Q: An arginine on one strand of the target meets both the first and third heavy-chain loops of this antibody Fv. What surrounds it? The target is ferrous iron transport protein A from Arcobacteraceae.

Target sequence: MCINDLDINKEAKIVEIYCDDILKNRFHSFGIFKNEKIVVTAKSIAKKTLEIKINQSKIALRSSEASKIKVEIC

Starting Fv: VH: EVQLVESGGGLVQPGGSLRLSCAASGFTISDYTMHWVRQAPGKGLEWVASILSAFDMTYYADSVKGRFTISADTSKNTAYLQMNSLRAEDTAVYYCARDGDDDDPYSFYYVAYWGQGTLVTVSS VL: DIQMTQSPSSLSASVGDRVTITCRASQSILGLVAWYQQKPGKAPKLLIYSTTNLQSGVPSRFSGSRSGTDFTLTISSLQPEDFATYYCQQADLGGMPLTFGQGTKVEIK

Co-folded model of the target and the binder:
Amino acid sequence: MCINDLDINKEAKIVEIYCDDILKNRFHSFGIFKNEKIVVTAKSIAKKTLEIKINQSKIALRSSEASKIKVEIC
Amino acid sequence: EVQLVESGGGLVQPGGSLRLSCAASGFTISDYTMHWVRQAPGKGLEWVASILSAFDMTYYADSVKGRFTISADTSKNTAYLQMNSLRAEDTAVYYCARDGDDDDPYSFYYVAYWGQGTLVTVSS
Amino acid sequence: DIQMTQSPSSLSASVGDRVTITCRASQSILGLVAWYQQKPGKAPKLLIYSTTNLQSGVPSRFSGSRSGTDFTLTISSLQPEDFATYYCQQADLGGMPLTFGQGTKVEIK
């Protein structure tokens, strides 16, 4: 499943990231790596943008970014 | 059709206050990043402030930090810029702007839509 | 802070000329630059996003390219309606701040 499928406040582990180098650099700058724990803390009205929490930081991701991050529920 | 209509500009004295509005249609503002970008007469474009209103994330240029407040009212689909302690160098056309569509993973990094602007003149 | 330096600040060209505008970033965050066209008294209009992608409805004579921290807008054959000021723009990792170049005014000879 990808991040877009998580319920609000459900903790998950990142198992795969499939994206180009540009988007990968953005993810790495925020600490988004395989095996990291991640939580979706909010979604916009039409779910086009997600607020996520990783390593005590809150970050906005566009839904098309979030679909590149595969997770498993912990 | 996406439309952005700015209003609230006018003539104001130094030290005064003014509130700009950006009425949006064709999309829901809480799904996108909304920006204010200004242009002083005969000058280039300068970013002022941004909001991701779904998450109450706000960002300001150093030149306006502490004096300007960006906000949004989702029920009216409208963004606002409250400008306090105005200075002569704040004189500009103020544009409301929206970022790219959500199907582009790089939509955060550019402005896809601009309003026509509202003029703010700060003069004695 | 990221600085975007455009060159030239203005140019004069004839209809049919190839026009090149360069934007140098003091640093490239993601290598994603947008280009805008602004006609007098009008709002800016997006031409190019993500360095090379043409916005819908923009004529194919416009193109964008990158070499290192140098980003280029090219008009392959200048038309009368291309008389305008052009701005480049980069955004930081979170999508803001936005940083614009100072603009390049294109005038008809």
């Amino acid at each position: 499943m990808c991040i877009n499928d998580l319920d609000i406040n459900k903790e998950a582990k990142i198992v795969e990231i499939y994206c180009d180098d540009i988007l990968k650099n953005r993810f790495h700058s925020f600490g988004i790596f395989k095996n990291e724990k991640i939580v979706v803390t909010a979604k916009s009205i039409a779910k086009k943008t997600l607020e996520i929490k990783i390593n005590q930081s809150k970050i906005a991701l566009r839904s098309s970014e979030a679909s590149k991050i595969k997770v498993e529920i912990c | 059709e996406v439309q952005l209509v700015e209003s609230g500009g006018g003539l104001v004295q130094p030290g005064g206050s003014l509130r700009l509005s950006c009425a949006a249609s064709g999309f829901t503002i809480s799904d996108y990043t909304m920006h204010w970008v200004r242009q002083a007469p005969g000058k280039g474009l300068e970013w002022v402030a941004s909001i991701l209103s779904a998450f109450d994330m706000t960002y300001y240029a150093d030149s306006v930090k502490g004096r300007f407040t960006i906000s949004a009212d989702t029920s009216k689909n409208t963004a606002y810029l409250q400008m306090n302690s105005l200075r002569a160098e704040d004189t500009a056309v103020y544009y409301c702007a929206r970022d790219g569509d959500d199907d582009d993973p790089y939509s955060f990094y550019y402005v896809a839509y601009w309003g026509q602007g509202t003029l703010v003149t700060v003069s004695s | 802070d990221i600085q975007m330096t455009q060159s030239p600040s203005s140019l004069s060209a004839s209809v049919g000329d190839r026009v090149t505008i360069t934007c140098r970033a003091s640093q490239s965050i993601l290598g994603l630059v947008a280009w805008y066209q602004q006609k007098p008294g009008k709002a800016p209009k997006l031409l190019i996003y993500s360095t090379t992608n043409l916005q819908s409805g923009v004529p194919s004579r416009f193109s964008g390219s990158r070499s290192g921290t140098d980003f280029t807008l090219t008009i392959s054959s200048l038309q009368p309606e291309d008389f305008a000021t052009y701005y480049c723009q980069q955004a930081d990792l979170g999508g803001m701040p936005l940083t614009f170049g100072q603009g390049t005014k294109v005038e008809i000879k």

A: That is Arg62, which forms a salt bridge with H:Asp99. H: and L: mark the binder's heavy and light chains, target residues have no prefix, and numbering is sequential along each chain. Around Arg62 lie a face of strands, the Ser44 to Lys48 loop, and helices bearing Ile22, Arg26 and Ser64. Every structure and outcome here is computed rather than measured.

Q: In the first trial, is H:D31E predicted to hold the target more firmly than the starting design does?

A: Yes, more firmly, and it becomes the current lead. In CDR-H1, H:Asp31 hydrogen-bonds to Ser44 and the backbone of Ile45 and Ala46. Glutamate keeps those bonds, though packing on Lys48 and a backbone bond to Thr49 go, and H:Tyr32 lets go of Lys48. The longer acid may reach the loop more comfortably, but the contacts alone don't explain the gain.

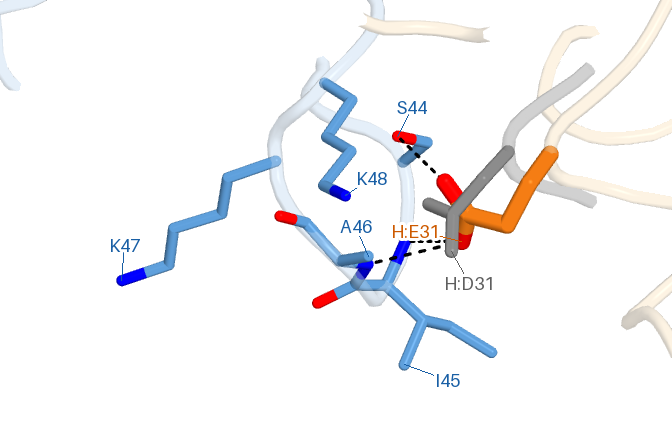
H:D31E beside the Ser44 to Lys48 loop, with the old side chain gray, the new one orange and target residues blue. In every panel, a dashed line is a polar contact in that particular model; some don't hold up in repeat predictions, and the text doesn't count them.

Q: Might H:Y106R with H:F108D be expected to bind more poorly?

A: Yes, far poorer binding is expected. In the current lead's CDR-H3, H:Tyr106 hydrogen-bonds to Asp20 and rests on Ile22 and Leu23, while H:Phe108 lies against Ala60, Leu61 and Arg62. The variant cannot be placed reliably, so its contacts are unknown. Putting a charge on that partly nonpolar patch may be costly, but the changes aren't separated.

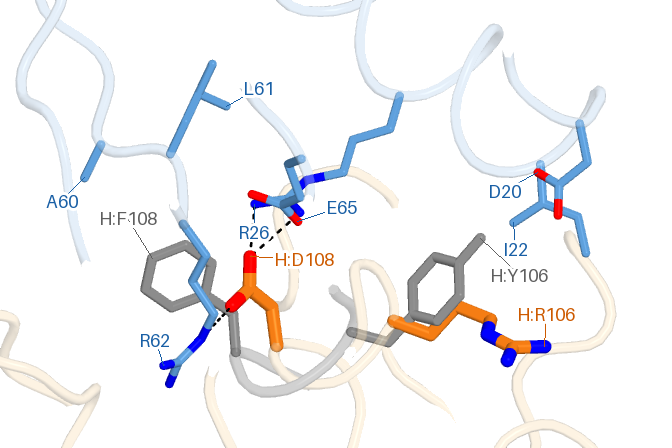
H:Y106R and H:F108D with Asp20, Ile22, Arg26 and Ala60 to Arg62.

Q: For predicted binding, is H:E31M with H:F55T an upgrade or a downgrade?

A: A large downgrade. Methionine cannot reproduce the hydrogen bonds between the H:Glu31 carboxylate and the target loop. In CDR-H2, H:Phe55 spreads across Ala42, Lys43, Thr49, Leu50, Glu51 and Ala60, a strand surface that threonine is probably too small to cover. Both explanations are inferences, as no trustworthy bound structure emerges.

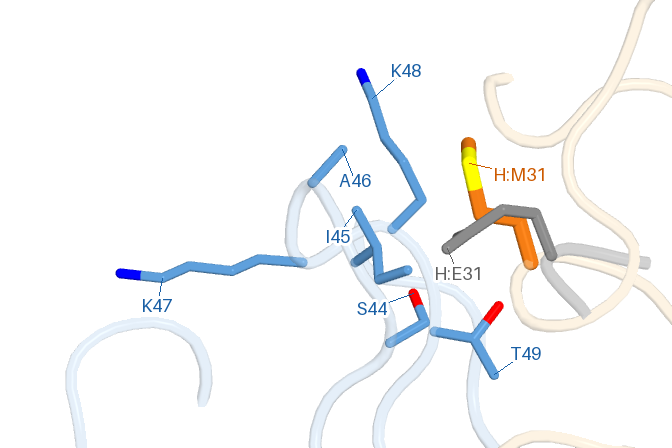
H:E31M beside target residues Ser44 to Thr49.

Q: Weaker or stronger in the predictions: the binder with H:F55L and H:D102E?

A: Much weaker. Of the surface under H:Phe55, leucine reaches only Glu51 and Ala60. In CDR-H3, H:Glu102 still leans on Lys48 and gains a backbone bond to Ser64, but lacks the aspartate's salt bridge to Lys48. Either the reduced coverage or the lost charge pair could be responsible.

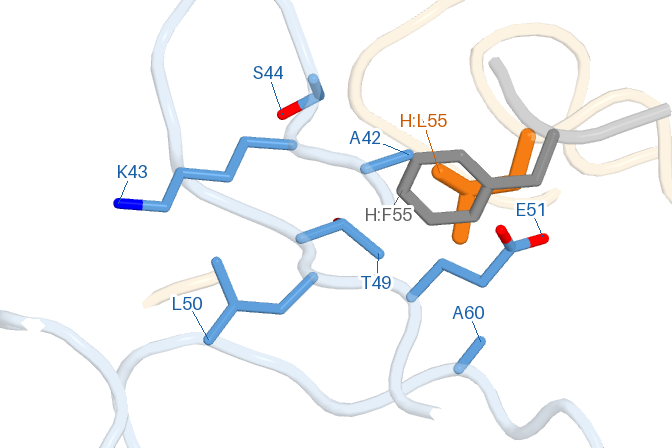
H:F55L against Ala42 to Ser44, Thr49 to Glu51, and Ala60.

Q: Is the interaction likely to be reinforced by H:E31N with H:F55H?

A: No, likely undermined, and severely. H:Asn31 still bonds to Ser44 and the Ala46 backbone, but gives up the charge and the bond to Ile45. H:His55 keeps most of phenylalanine's neighbours, losing Ala60 and adding a hydrogen bond to Thr49. So much survives that chemistry may be the issue: a neutral amide at the loop, a more polar ring on the strands, or both.

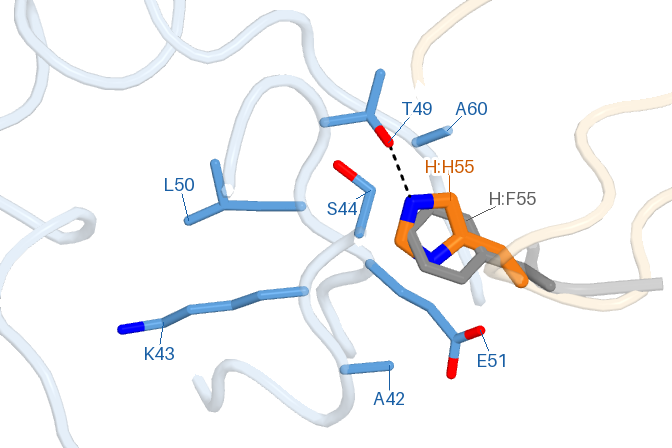
H:F55H with Ala42, Lys43, Thr49, Leu50, Glu51 and Ala60.

Q: Is H:G100L with H:D102W worth pursuing for binding?

A: No, it is predicted to bind worse. Like the glycine it replaces in CDR-H3, H:Leu100 only grazes Arg62. H:Trp102 lies against Lys48 and Arg62 and bonds to Ser64 through its backbone, but the Lys48 salt bridge is gone. Added bulk may not repay that loss, or the loop may need glycine's flexibility.

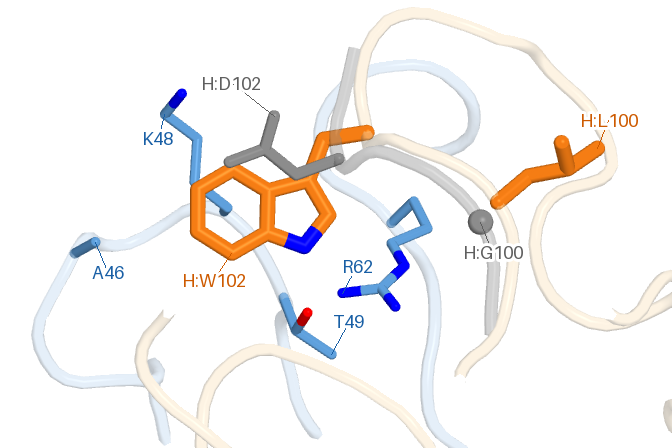
H:G100L and H:D102W near Ala46, Lys48, Thr49 and Arg62.

Q: I'm curious whether L:L30R with L:G94T leaves the target bound more firmly than the current lead does.

A: Yes, more firmly by prediction, and both changes are carried forward. In CDR-L1, L:Leu30 sits against Ile22 and Arg26, whereas arginine merely brushes Ile22 and Asn25. In CDR-L3, L:Thr94 settles against Phe30, which glycine hardly reaches. L:Leu93 also gains packing on Arg26, while H:Tyr109 loses its hold there. Closer CDR-L3 contact with the helix is a plausible cause, though neither change is tested alone.

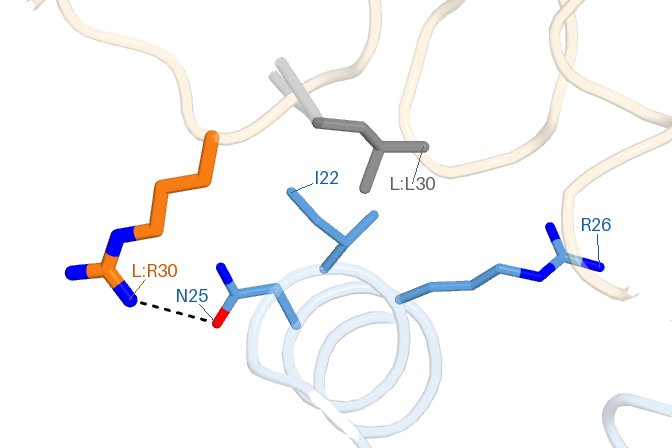
L:L30R beside Ile22, Asn25 and Arg26.

Q: Should we expect poorer binding from H:F108H with H:Y109F?

A: No, it should bind better, and the pair joins the current lead. H:His108 exchanges phenylalanine's contacts with Ala60, Leu61 and Arg62 for packing and a hydrogen bond with Arg26. H:Phe109 rests on Ile22, which tyrosine only skims. Elsewhere, H:Glu31 gains contact with Ser44 and Lys48. The pair may suit the helix by matching a polar ring to arginine and a nonpolar ring to isoleucine.

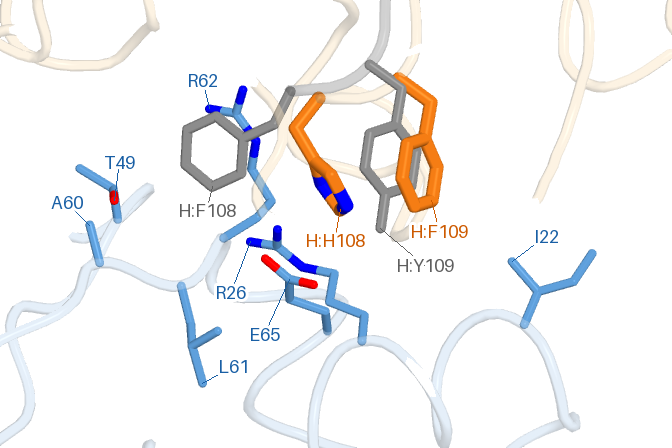
H:F108H and H:Y109F with Ile22, Arg26 and Ala60 to Arg62.

Q: Is H:Y32W an upgrade or a downgrade for modelled binding?

A: Neither; it is a sideways move, and the current lead stays. In CDR-H1, H:Tyr32 hydrogen-bonds to Lys48. Tryptophan instead lays its broader ring against Lys48 and Arg62, and that packing seems to roughly offset the lost bond.

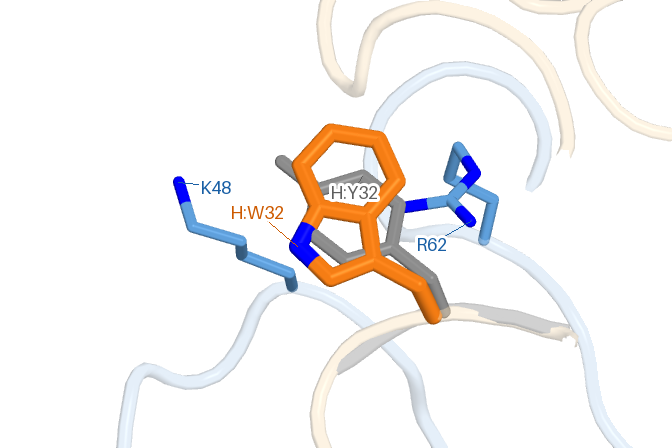
H:Y32W beside Lys48 and Arg62.

Q: Weaker or stronger: the binder with H:Y32W and H:H108L?

A: Far weaker, the predictions say. H:Trp32 again meets Lys48 and Arg62. H:Leu108 leaves Arg26 for Leu61 and Arg62, and H:Phe109 shifts from Ile22 to Arg26. Since the tryptophan alone is neutral, leucine is the likely cause. Earlier leads manage with phenylalanine here, without histidine's hydrogen bond, so the missing feature may be a flat aromatic ring.

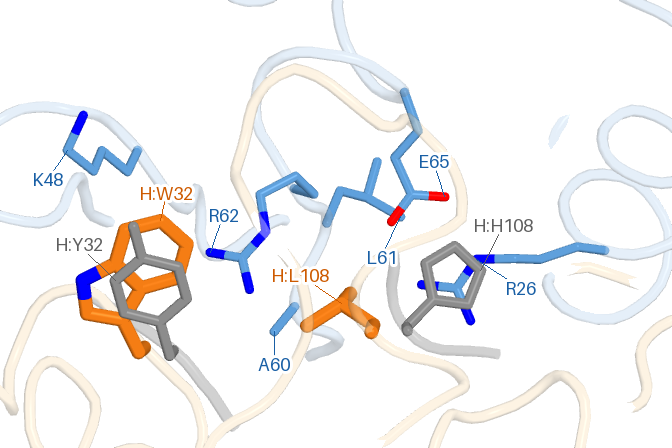
H:Y32W and H:H108L with Arg26, Lys48, Leu61 and Arg62.

Q: Is H:P105D likely to reinforce the interaction?

A: No, it likely undermines it. In CDR-H3, H:Pro105 nestles against Ser64 and Glu65. Aspartate makes a hydrogen bond to Ser64 and a salt bridge to Lys68, but H:Asp102 loses its backbone bond to Ser64. Proline's fit and rigidity may be worth more than new polar contacts that must compete with water.

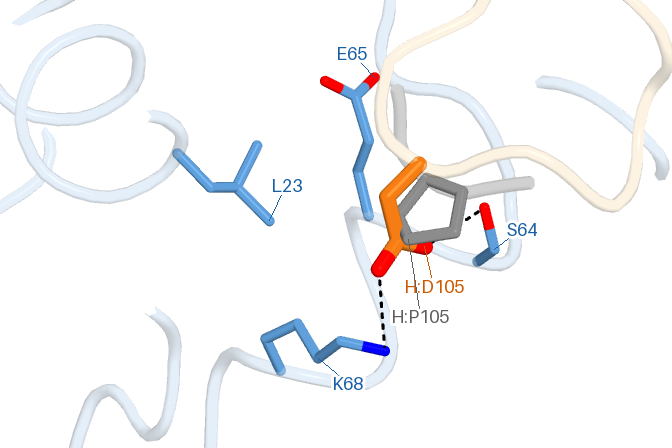
H:P105D near Leu23, Ser64, Glu65 and Lys68.

Q: Is the variant with H:Y32W and H:M57F worth pursuing?

A: Not for binding, which is predicted to be about unchanged. H:Trp32 once more trades the Lys48 hydrogen bond for packing. In CDR-H2, H:Phe57 covers the same strand residues as methionine: Glu51, Lys58, Ile59 and Ala60. H:Glu31 loses its backbone bond to Arg62, with no evident net cost. Neither change is kept.

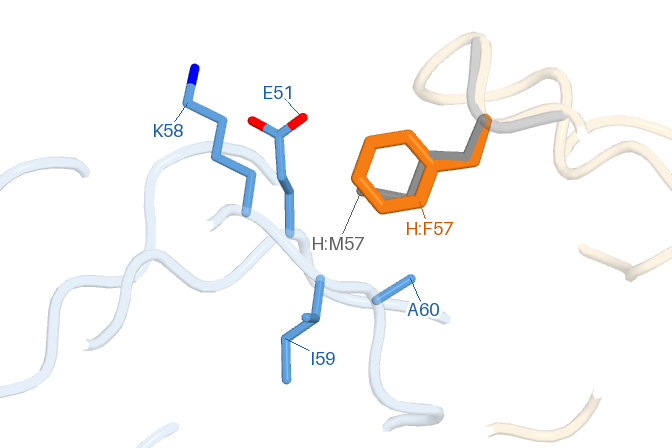
H:M57F against Glu51, Lys58, Ile59 and Ala60.

Q: Does H:M57F alone leave the target more firmly bound than the current lead does?

A: No, about as firmly in the predictions, so methionine stays. The ring keeps Lys58, Ile59 and Ala60, though here it misses Glu51. This patch appears to accept either hydrophobic side chain without rewarding the aromatic one.

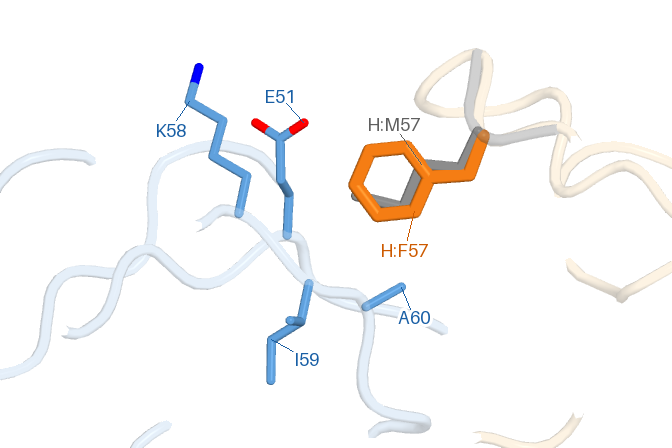
H:M57F with Glu51 and Lys58 to Ala60.

Q: Might H:F55L by itself be expected to bind more poorly?

A: Yes, much poorer binding is expected. Leucine retains Thr49, Glu51 and Ala60 but loses Ala42, Lys43 and Leu50. H:Glu31 and H:Tyr32 also lose their hydrogen bonds to Lys48. This trial isolates the position and suggests that hydrophobicity is not enough: the broad ring probably both covers the strands and helps seat CDR-H1.

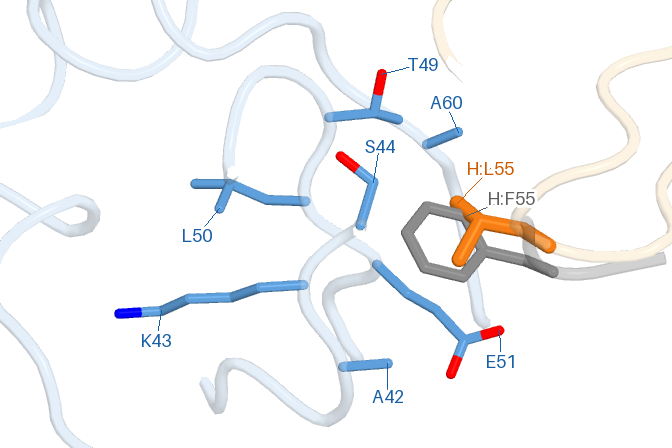
H:F55L with Ala42, Lys43, Thr49, Leu50, Glu51 and Ala60.

Q: For computed binding, is H:Y106K an upgrade or a downgrade?

A: Neither, so tyrosine remains. H:Tyr106 hydrogen-bonds to Asp20 and rests against it and Ile22. Lysine forms a salt bridge with Asp20 and runs along Ile22 and Leu23. Each offers a polar tip on a nonpolar body, which may explain the tie. That tolerance of positive charge hints that H:F108D is the more harmful half of its pairing with H:Y106R, without proving it.

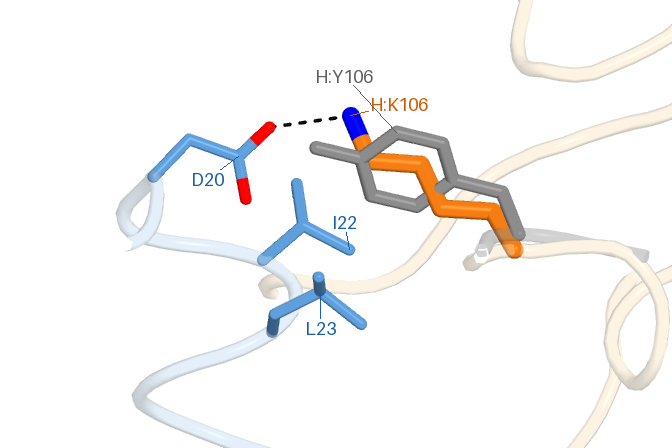
H:Y106K beside Asp20, Ile22 and Leu23.

Q: Which design comes out best overall?

A: The one carrying H:D31E, H:F108H, H:Y109F, L:L30R and L:G94T. It is predicted to bind far better than the start, with a confidently modelled interface.

Final Fv: VH: EVQLVESGGGLVQPGGSLRLSCAASGFTISEYTMHWVRQAPGKGLEWVASILSAFDMTYYADSVKGRFTISADTSKNTAYLQMNSLRAEDTAVYYCARDGDDDDPYSHFYVAYWGQGTLVTVSS VL: DIQMTQSPSSLSASVGDRVTITCRASQSIRGLVAWYQQKPGKAPKLLIYSTTNLQSGVPSRFSGSRSGTDFTLTISSLQPEDFATYYCQQADLTGMPLTFGQGTKVEIK

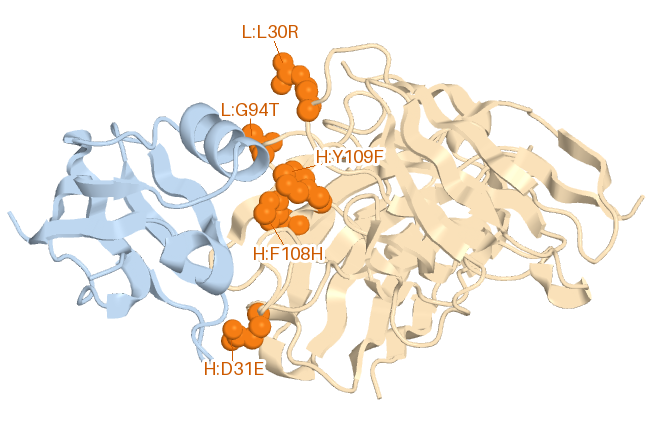
The whole final complex, with the target pale blue, the binder pale orange and side chains that differ from the start as orange spheres.

Q: What does this target want from a binder?

A: The predictions most clearly favor a broad nonpolar ring on the strands, H:Phe55; a long acid at the Ser44 loop, H:Glu31; and proline against Ser64 and Glu65, H:Pro105. Each is supported by a single change.

On the evidence of paired changes, they also favor an aromatic ring at H:108, with histidine reaching Arg26, along with H:Phe109 on Ile22, L:Thr94 on Phe30 and H:Asp102 opposite Lys48. H:Asp99 and H:Ser107 engage Arg62 in both the starting and final designs, but are never varied.

There is latitude for tyrosine or tryptophan at H:32, methionine or phenylalanine at H:57, and tyrosine or lysine at H:106. The predictions argue against smaller or more polar replacements for H:Phe55, removing the ring at H:108, and trading H:Pro105 for an acid, even one that gains a salt bridge.